# Side-chain substitutions in a minibinder against a fungal 3CxxC-type domain

This site, on a 3CxxC-type domain-containing protein from Orbilia oligospora, mixes aromatic side chains and exposed backbone with charged neighbours. A binder must cover the nonpolar surface while satisfying the polar groups it shields from water. Every structure and binding outcome described here is computed, and none is measured.

Target sequence: MAKSFFHGANGSRNSGSSDFRPSGRAKEPPKTWYLFEEYHDKIREKVQGVIFSSNIQDSDCEGERNLTGSFRCSNSSCEHVWFSGKIAAIIRKYNQRDSQLDYNVQVYNQRCKSCKSLGIMKLDEDAYVERVARLLKIWKGEDVPEVSHDFRQTDPHEDELWI

Starting 84-residue minibinder: MSREEKLRMLRRAYRRVAKEYPELRGYSESQVDRALEAVLDLREDQFDVGDFEDLRKKYAVFSHFSNEEAEKVVFRLFNLVEEQ

Initially, the binder loop spanning Asp45 to Asp48 lies along the target strand carrying Phe83, while binder helix 4 reaches target Thr68 and Arg131. Each round is built on the running best and compared with it.

## Round 1: E29K and F75Y

E29K with F75Y comes out far behind in the prediction. Binder Glu29 in helix 2 originally rests on target Trp162, and binder Phe75 in helix 4 on target Phe83. The variant cannot be placed reliably, and either the charge reversal or the added hydroxyl could be responsible.

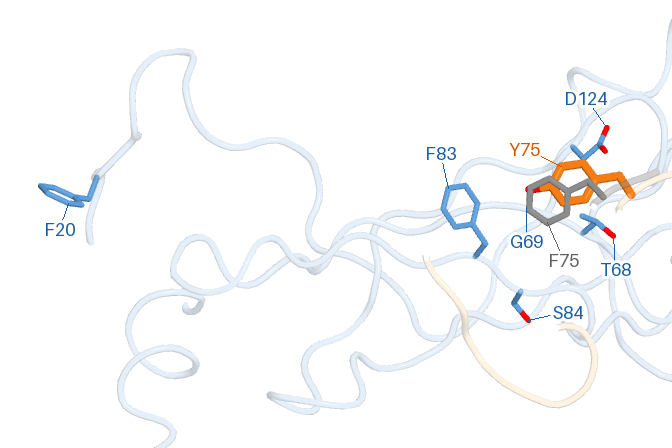
F75Y near target Thr68, Gly69, Phe83 and Ser84, with the old side chain gray, the new one orange and target residues blue. In every panel, a dashed line is a polar contact in that particular model; the text counts only contacts that most of the models share.

## Round 2: R43Y

R43Y is predicted to bind more tightly and becomes the running best. In helix 2, binder Arg43 holds its positive charge close to that of target Lys86. Tyrosine keeps the contact and extends it to target Gly85, probably replacing repulsion with a neutral ring that suits the lysine's hydrocarbon stem.

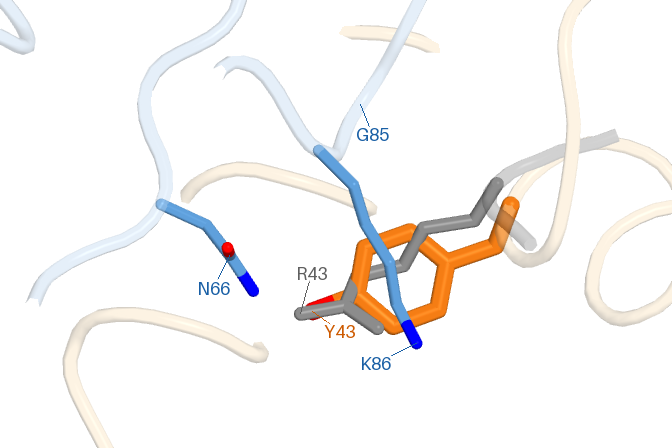
R43Y beside target Asn66, Gly85 and Lys86.

## Round 3: R16V

R16V comes out ahead in the prediction and is carried forward. Binder position 16, in helix 1, gives up a salt bridge with target Asp150 and instead nestles against target His149 and Phe151. Nonpolar contact with these rings may be worth more than an ion pair competing with water.

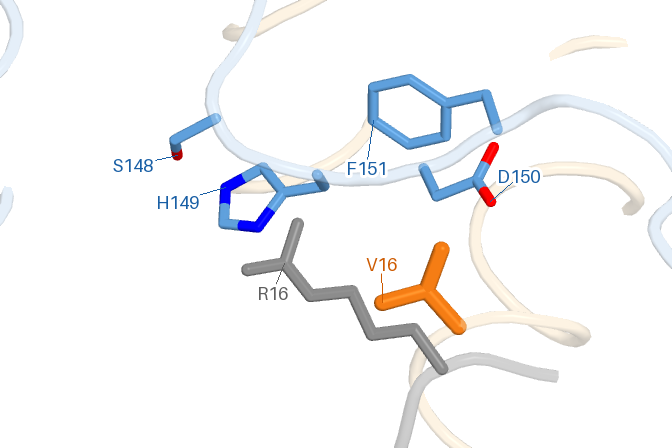
R16V with target His149, Asp150 and Phe151.

## Round 4: F47V

With F47V, predicted binding is much weaker. Like phenylalanine, valine in this binder loop touches target Phe83 and hydrogen-bonds to it backbone to backbone. Some helix 4 contacts disappear, however, including binder Phe75 with target Thr68. The larger ring may be needed to fill the interface and seat the binder.

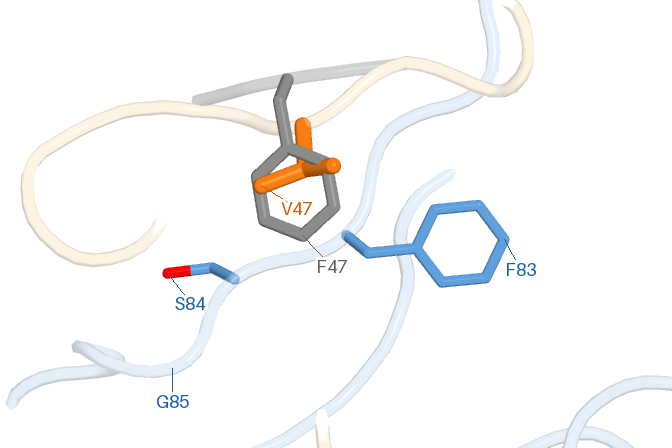
F47V alongside target Phe83, Ser84 and Gly85.

## Round 5: R15M and F78H

The pair R15M and F78H falls far behind in the prediction. In the running best, binder Arg15 in helix 1 leans on target Ile163, and binder Phe78 in helix 4 covers target Thr68 and Gly85. No dependable binding geometry emerges, and this round cannot separate the two effects.

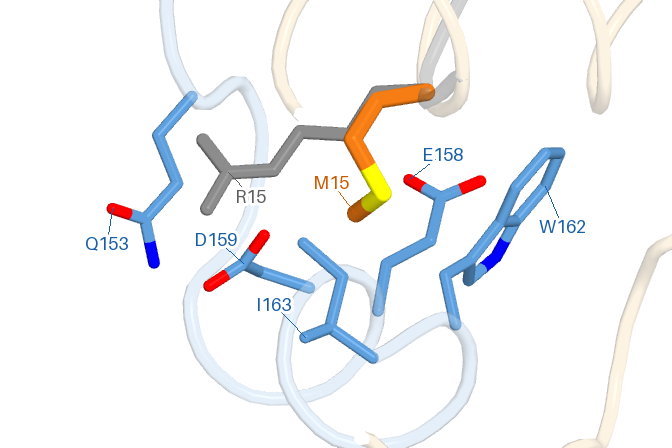
R15M, with the variant laid onto the earlier design's pose, near target Glu158, Trp162 and Ile163.

## Round 6: Y27F

Y27F leaves predicted binding essentially unchanged and is not kept. Binder Tyr27, in a loop, only grazes target Trp162 and Ile163. Phenylalanine gains a backbone hydrogen bond to target Ile163 with no evident benefit, and the hydroxyl appears dispensable.

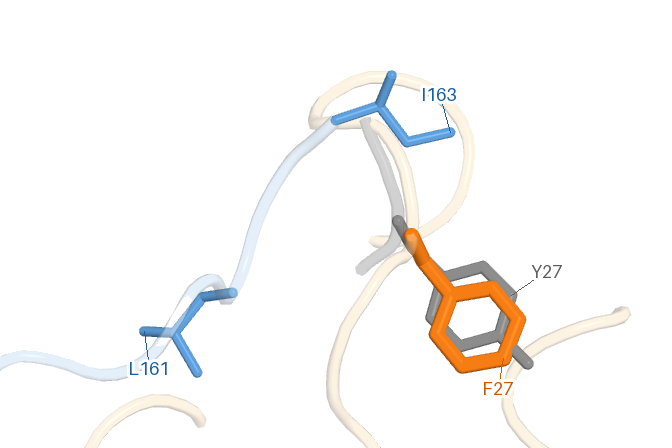
Y27F near target Leu161 and Ile163.

## Round 7: F78H

On its own, F78H is predicted to bind far more weakly. The binder's phenyl ring had covered target Thr68 and Gly85, whereas the histidine variant finds no convincing placement. Glycine leaves a flat surface that plausibly suits a nonpolar ring better than a smaller, polar imidazole. This substitution would suffice to explain round 5, leaving the effect of R15M unknown.

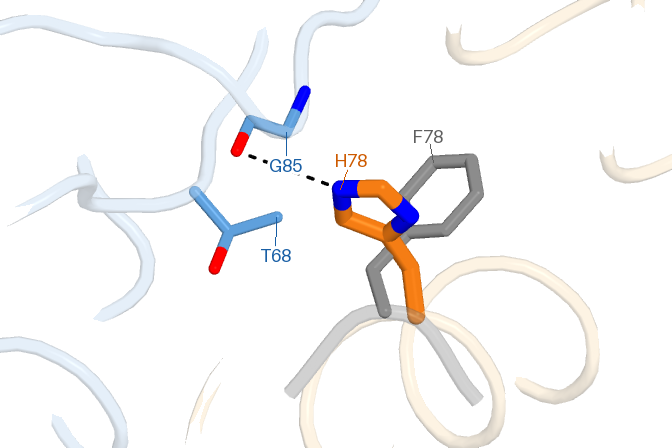
F78H at target Thr68 and Gly85.

## Round 8: D48L

The prediction puts D48L far behind. Binder Asp48 lies in the loop against target His80, and with leucine the complex is no longer modelled with confidence. A short carboxylate can accept hydrogen bonds from histidine or steady its own loop, and leucine can do neither, which may explain the loss.

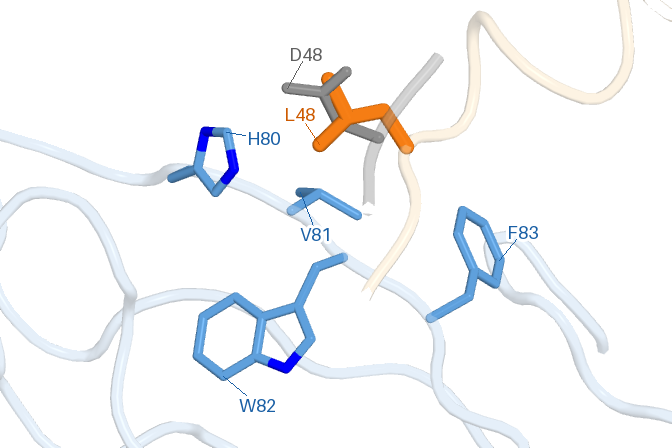
D48L beside target His80, Val81, Trp82 and Phe83.

## Round 9: F52L and E71Q

Together, F52L and E71Q come out ahead in the prediction, and both enter the running best. Binder positions 52 (helix 3) and 71 (helix 4) touch target Phe83 before and after. Binder Asp48 gains a hydrogen bond to target His80, while binder Glu44 loses its salt bridge with target Lys86. A smaller hydrophobe and an uncharged amide may fit better around the target ring, but neither can be credited alone.

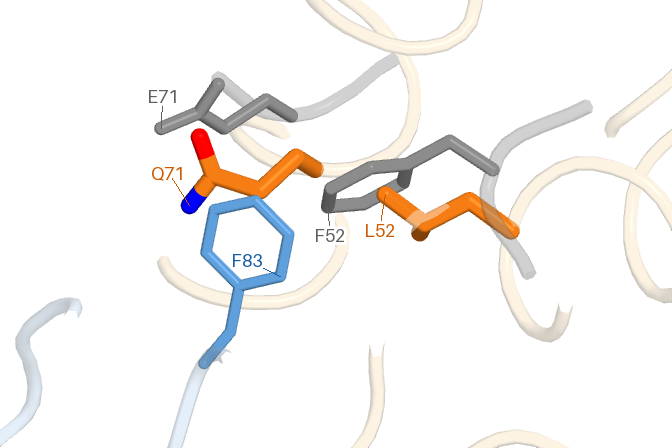
F52L and E71Q around target Phe83.

## Round 10: Y27I

Y27I makes no appreciable difference to the prediction and is set aside. Binder Tyr27 brushes target Leu161 and Trp162, while isoleucine has no lasting contact. Taken with round 6, this suggests that the loop position contributes little.

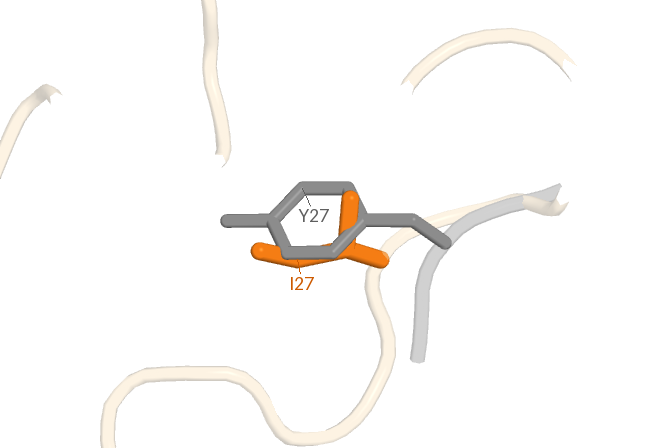
Y27I, with no target residue close enough to be drawn.

## Round 11: F78Y and Q84E

Combining F78Y with Q84E gives much weaker predicted binding. Binder Tyr78 still covers target Thr68 and Gly85. The binder's last residue shifts from glancing contact with target Arg134 and Glu146 to an equally faint one with target Ser148. These contacts do not explain the loss. A poorly accommodated hydroxyl would be consistent with round 7, but the added negative charge could also contribute.

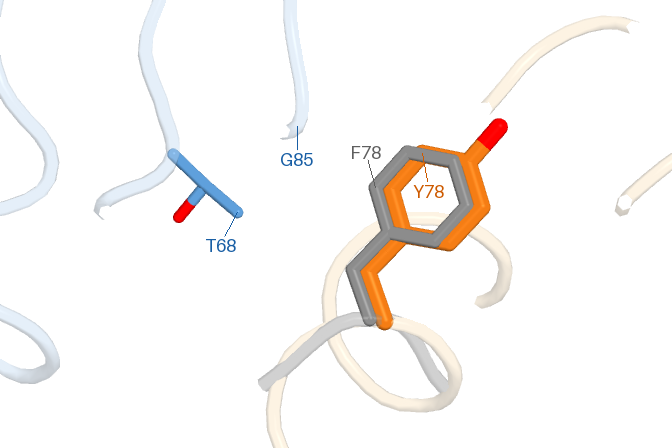
F78Y against target Thr68 and Gly85.

## Round 12: R25I and F47Y

R25I with F47Y comes out level in the prediction, and neither is retained. Binder loop position 25 loses a marginal contact with target Leu161. Binder Tyr47 preserves both the packing and the backbone hydrogen bond with target Phe83. Set against valine in round 4, this suggests that ring bulk matters here and a hydroxyl is tolerated.

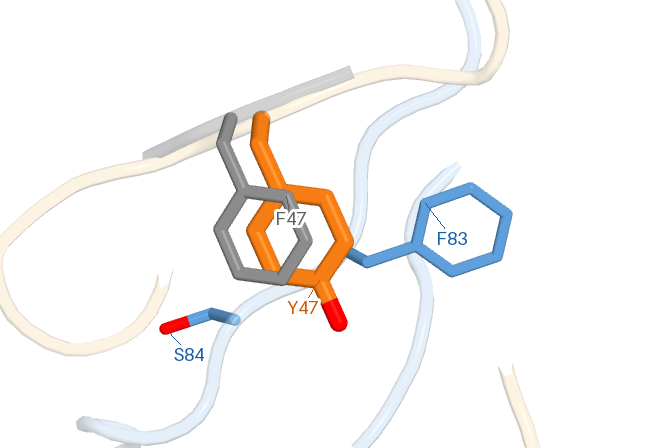
F47Y next to target Phe83 and Ser84.

## Round 13: R25A and Q46R

Predicted binding holds steady with R25A and Q46R, so the running best stands. Binder Ala25 makes no persistent contact. In the binder loop, Arg46 keeps glutamine's contacts with target Trp82 and Lys113 and its hydrogen bond to the target Arg111 backbone. It loses the hydrogen bond to target Gln110 and brings like charge near Lys113. A long side chain with a hydrogen-bond donor may be sufficient.

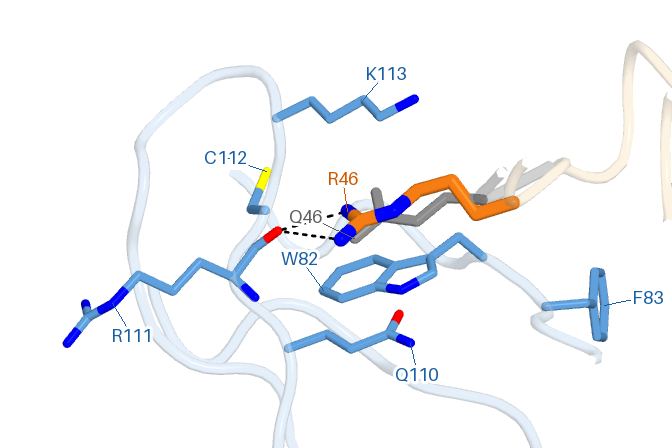
Q46R among target Trp82, Gln110, Arg111 and Lys113.

## Round 14: R25Q

R25Q is predicted to bind about as well as the running best and is not adopted. The faint contact between binder Arg25 and target Leu161 disappears. Isoleucine, alanine and glutamine have all appeared here without a net effect, as expected of a peripheral position.

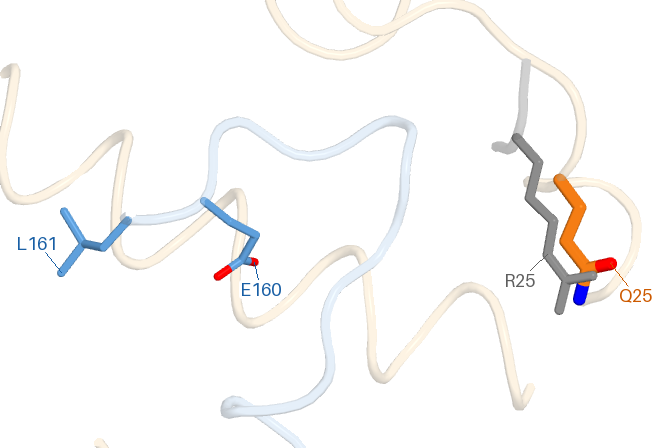
R25Q near target Glu160 and Leu161.

## Round 15: F75L

For F75L the prediction is a draw, and phenylalanine stays. Binder Phe75 lies against target Thr68, Gly69, Phe83 and Ser84, whereas leucine only skims this region and no longer reaches Phe83. The contacts do not explain why this costs so little, though leucine does keep the position nonpolar.

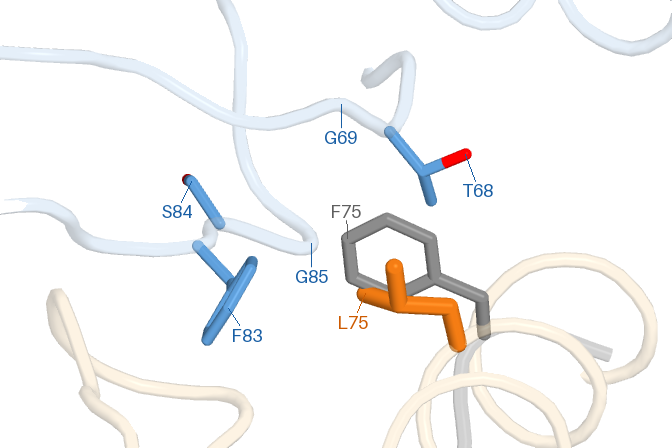
F75L with target Thr68, Gly69, Phe83, Ser84 and Gly85.

## Round 16: E29M and Q71D

A large drop in predicted binding follows E29M with Q71D. Binder Met29 keeps the contact with target Trp162 and adds target Asp155 and Glu158. Meanwhile, binder Asp71 and Leu52 both lose touch with target Phe83. The short, charged aspartate may undo the packing around that ring, although a shift driven by methionine cannot be excluded.

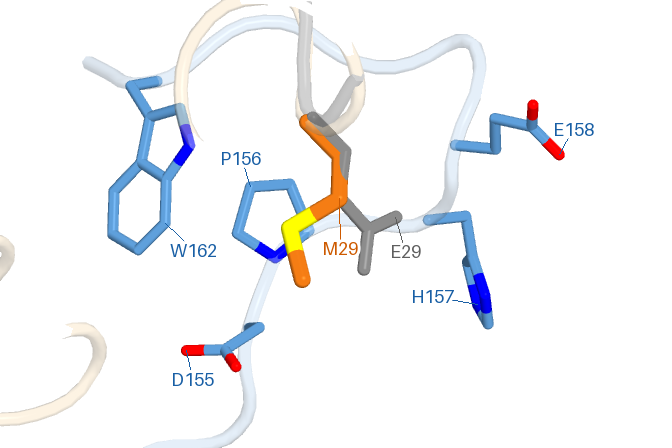
E29M, with the old binder laid onto the new pose, near target Asp155, Glu158 and Trp162.

## Round 17: E44R

E44R comes out behind in the prediction. Binder Glu44, in helix 2, is only loosely in contact with target Lys86, and arginine likewise just grazes target Ser84, Gly85 and Lys86. Nearby, binder Asp45 loses its salt bridge with target Lys113, and binder Gln46 its hydrogen bond to target Gln110. Positive charge near the lysines may unsettle the loop.

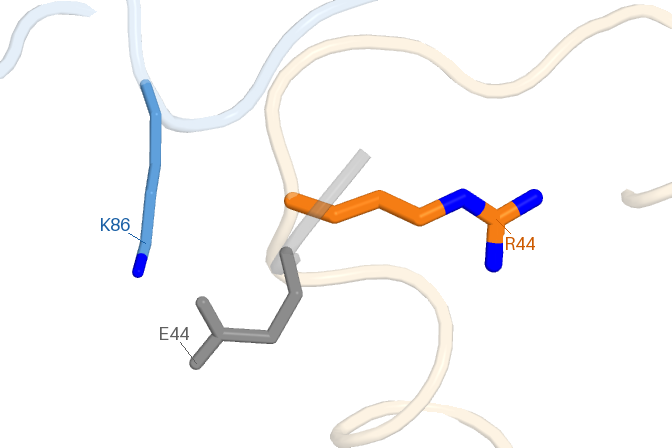
E44R beside target Lys86.

## Round 18: F47E

F47E is predicted to bind far more weakly. Binder Phe47 supplies packing and a backbone hydrogen bond to target Phe83, while the glutamate variant yields no trustworthy arrangement. Sheltering a carboxylate there is probably costly, and only aromatic residues have sustained this position.

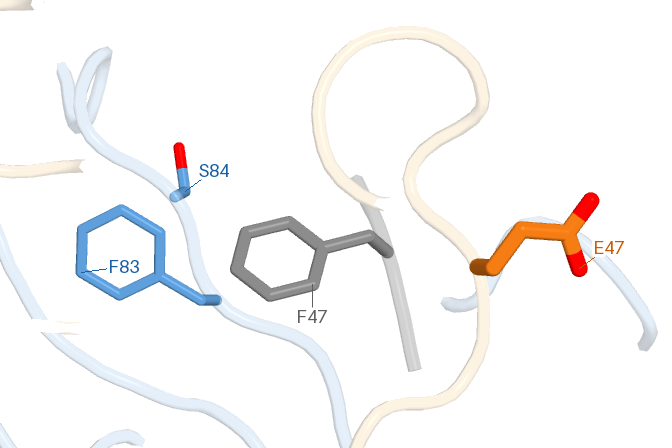
F47E at target Phe83 and Ser84.

## The resulting design

The best design overall is that of round 9, carrying R16V, R43Y, F52L and E71Q. It comes out far ahead of the start in the prediction, with a confidently modelled interface.

Final sequence: MSREEKLRMLRRAYRVVAKEYPELRGYSESQVDRALEAVLDLYEDQFDVGDLEDLRKKYAVFSHFSNEEAQKVVFRLFNLVEEQ

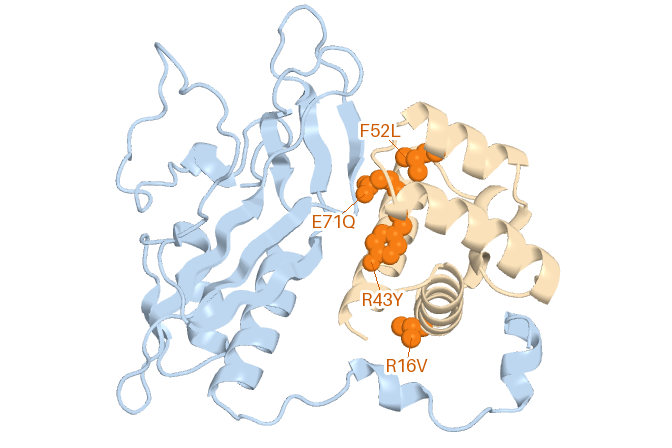
The final complex, with the target pale blue, the binder pale orange and side chains that differ from the start as orange spheres.

## What the target asks of a binder

The predictions favor an interface centred on target Phe83. The binder meets it with an aromatic residue at 47, which also pairs with the target backbone, with the jointly introduced Leu52 and Gln71, and with phenylalanine at 75, where leucine is tolerated. They also favor phenylalanine at binder position 78 over target Thr68 and Gly85, tyrosine at 43 against target Lys86, and valine at 16 against target Phe151.

Polar contacts surround this centre. Binder Asp48 hydrogen-bonds to target His80, and binder Asp45 pairs with target Lys113 beside a long hydrogen-bond donor at 46. Binder Asn79, Glu82 and Glu83 engage the target surface around Asn66, Asp124 and Arg131, although their importance is untested. Binder positions 25 and 27 appear permissive.

The predictions disfavor a small or charged residue at binder position 47, histidine at 78, leucine at 48, and arginine at 43 or 44 near target Lys86. Tyrosine at 75 or 78, aspartate at 71 and replacements of Glu29 warrant caution, though each appears only in paired substitutions.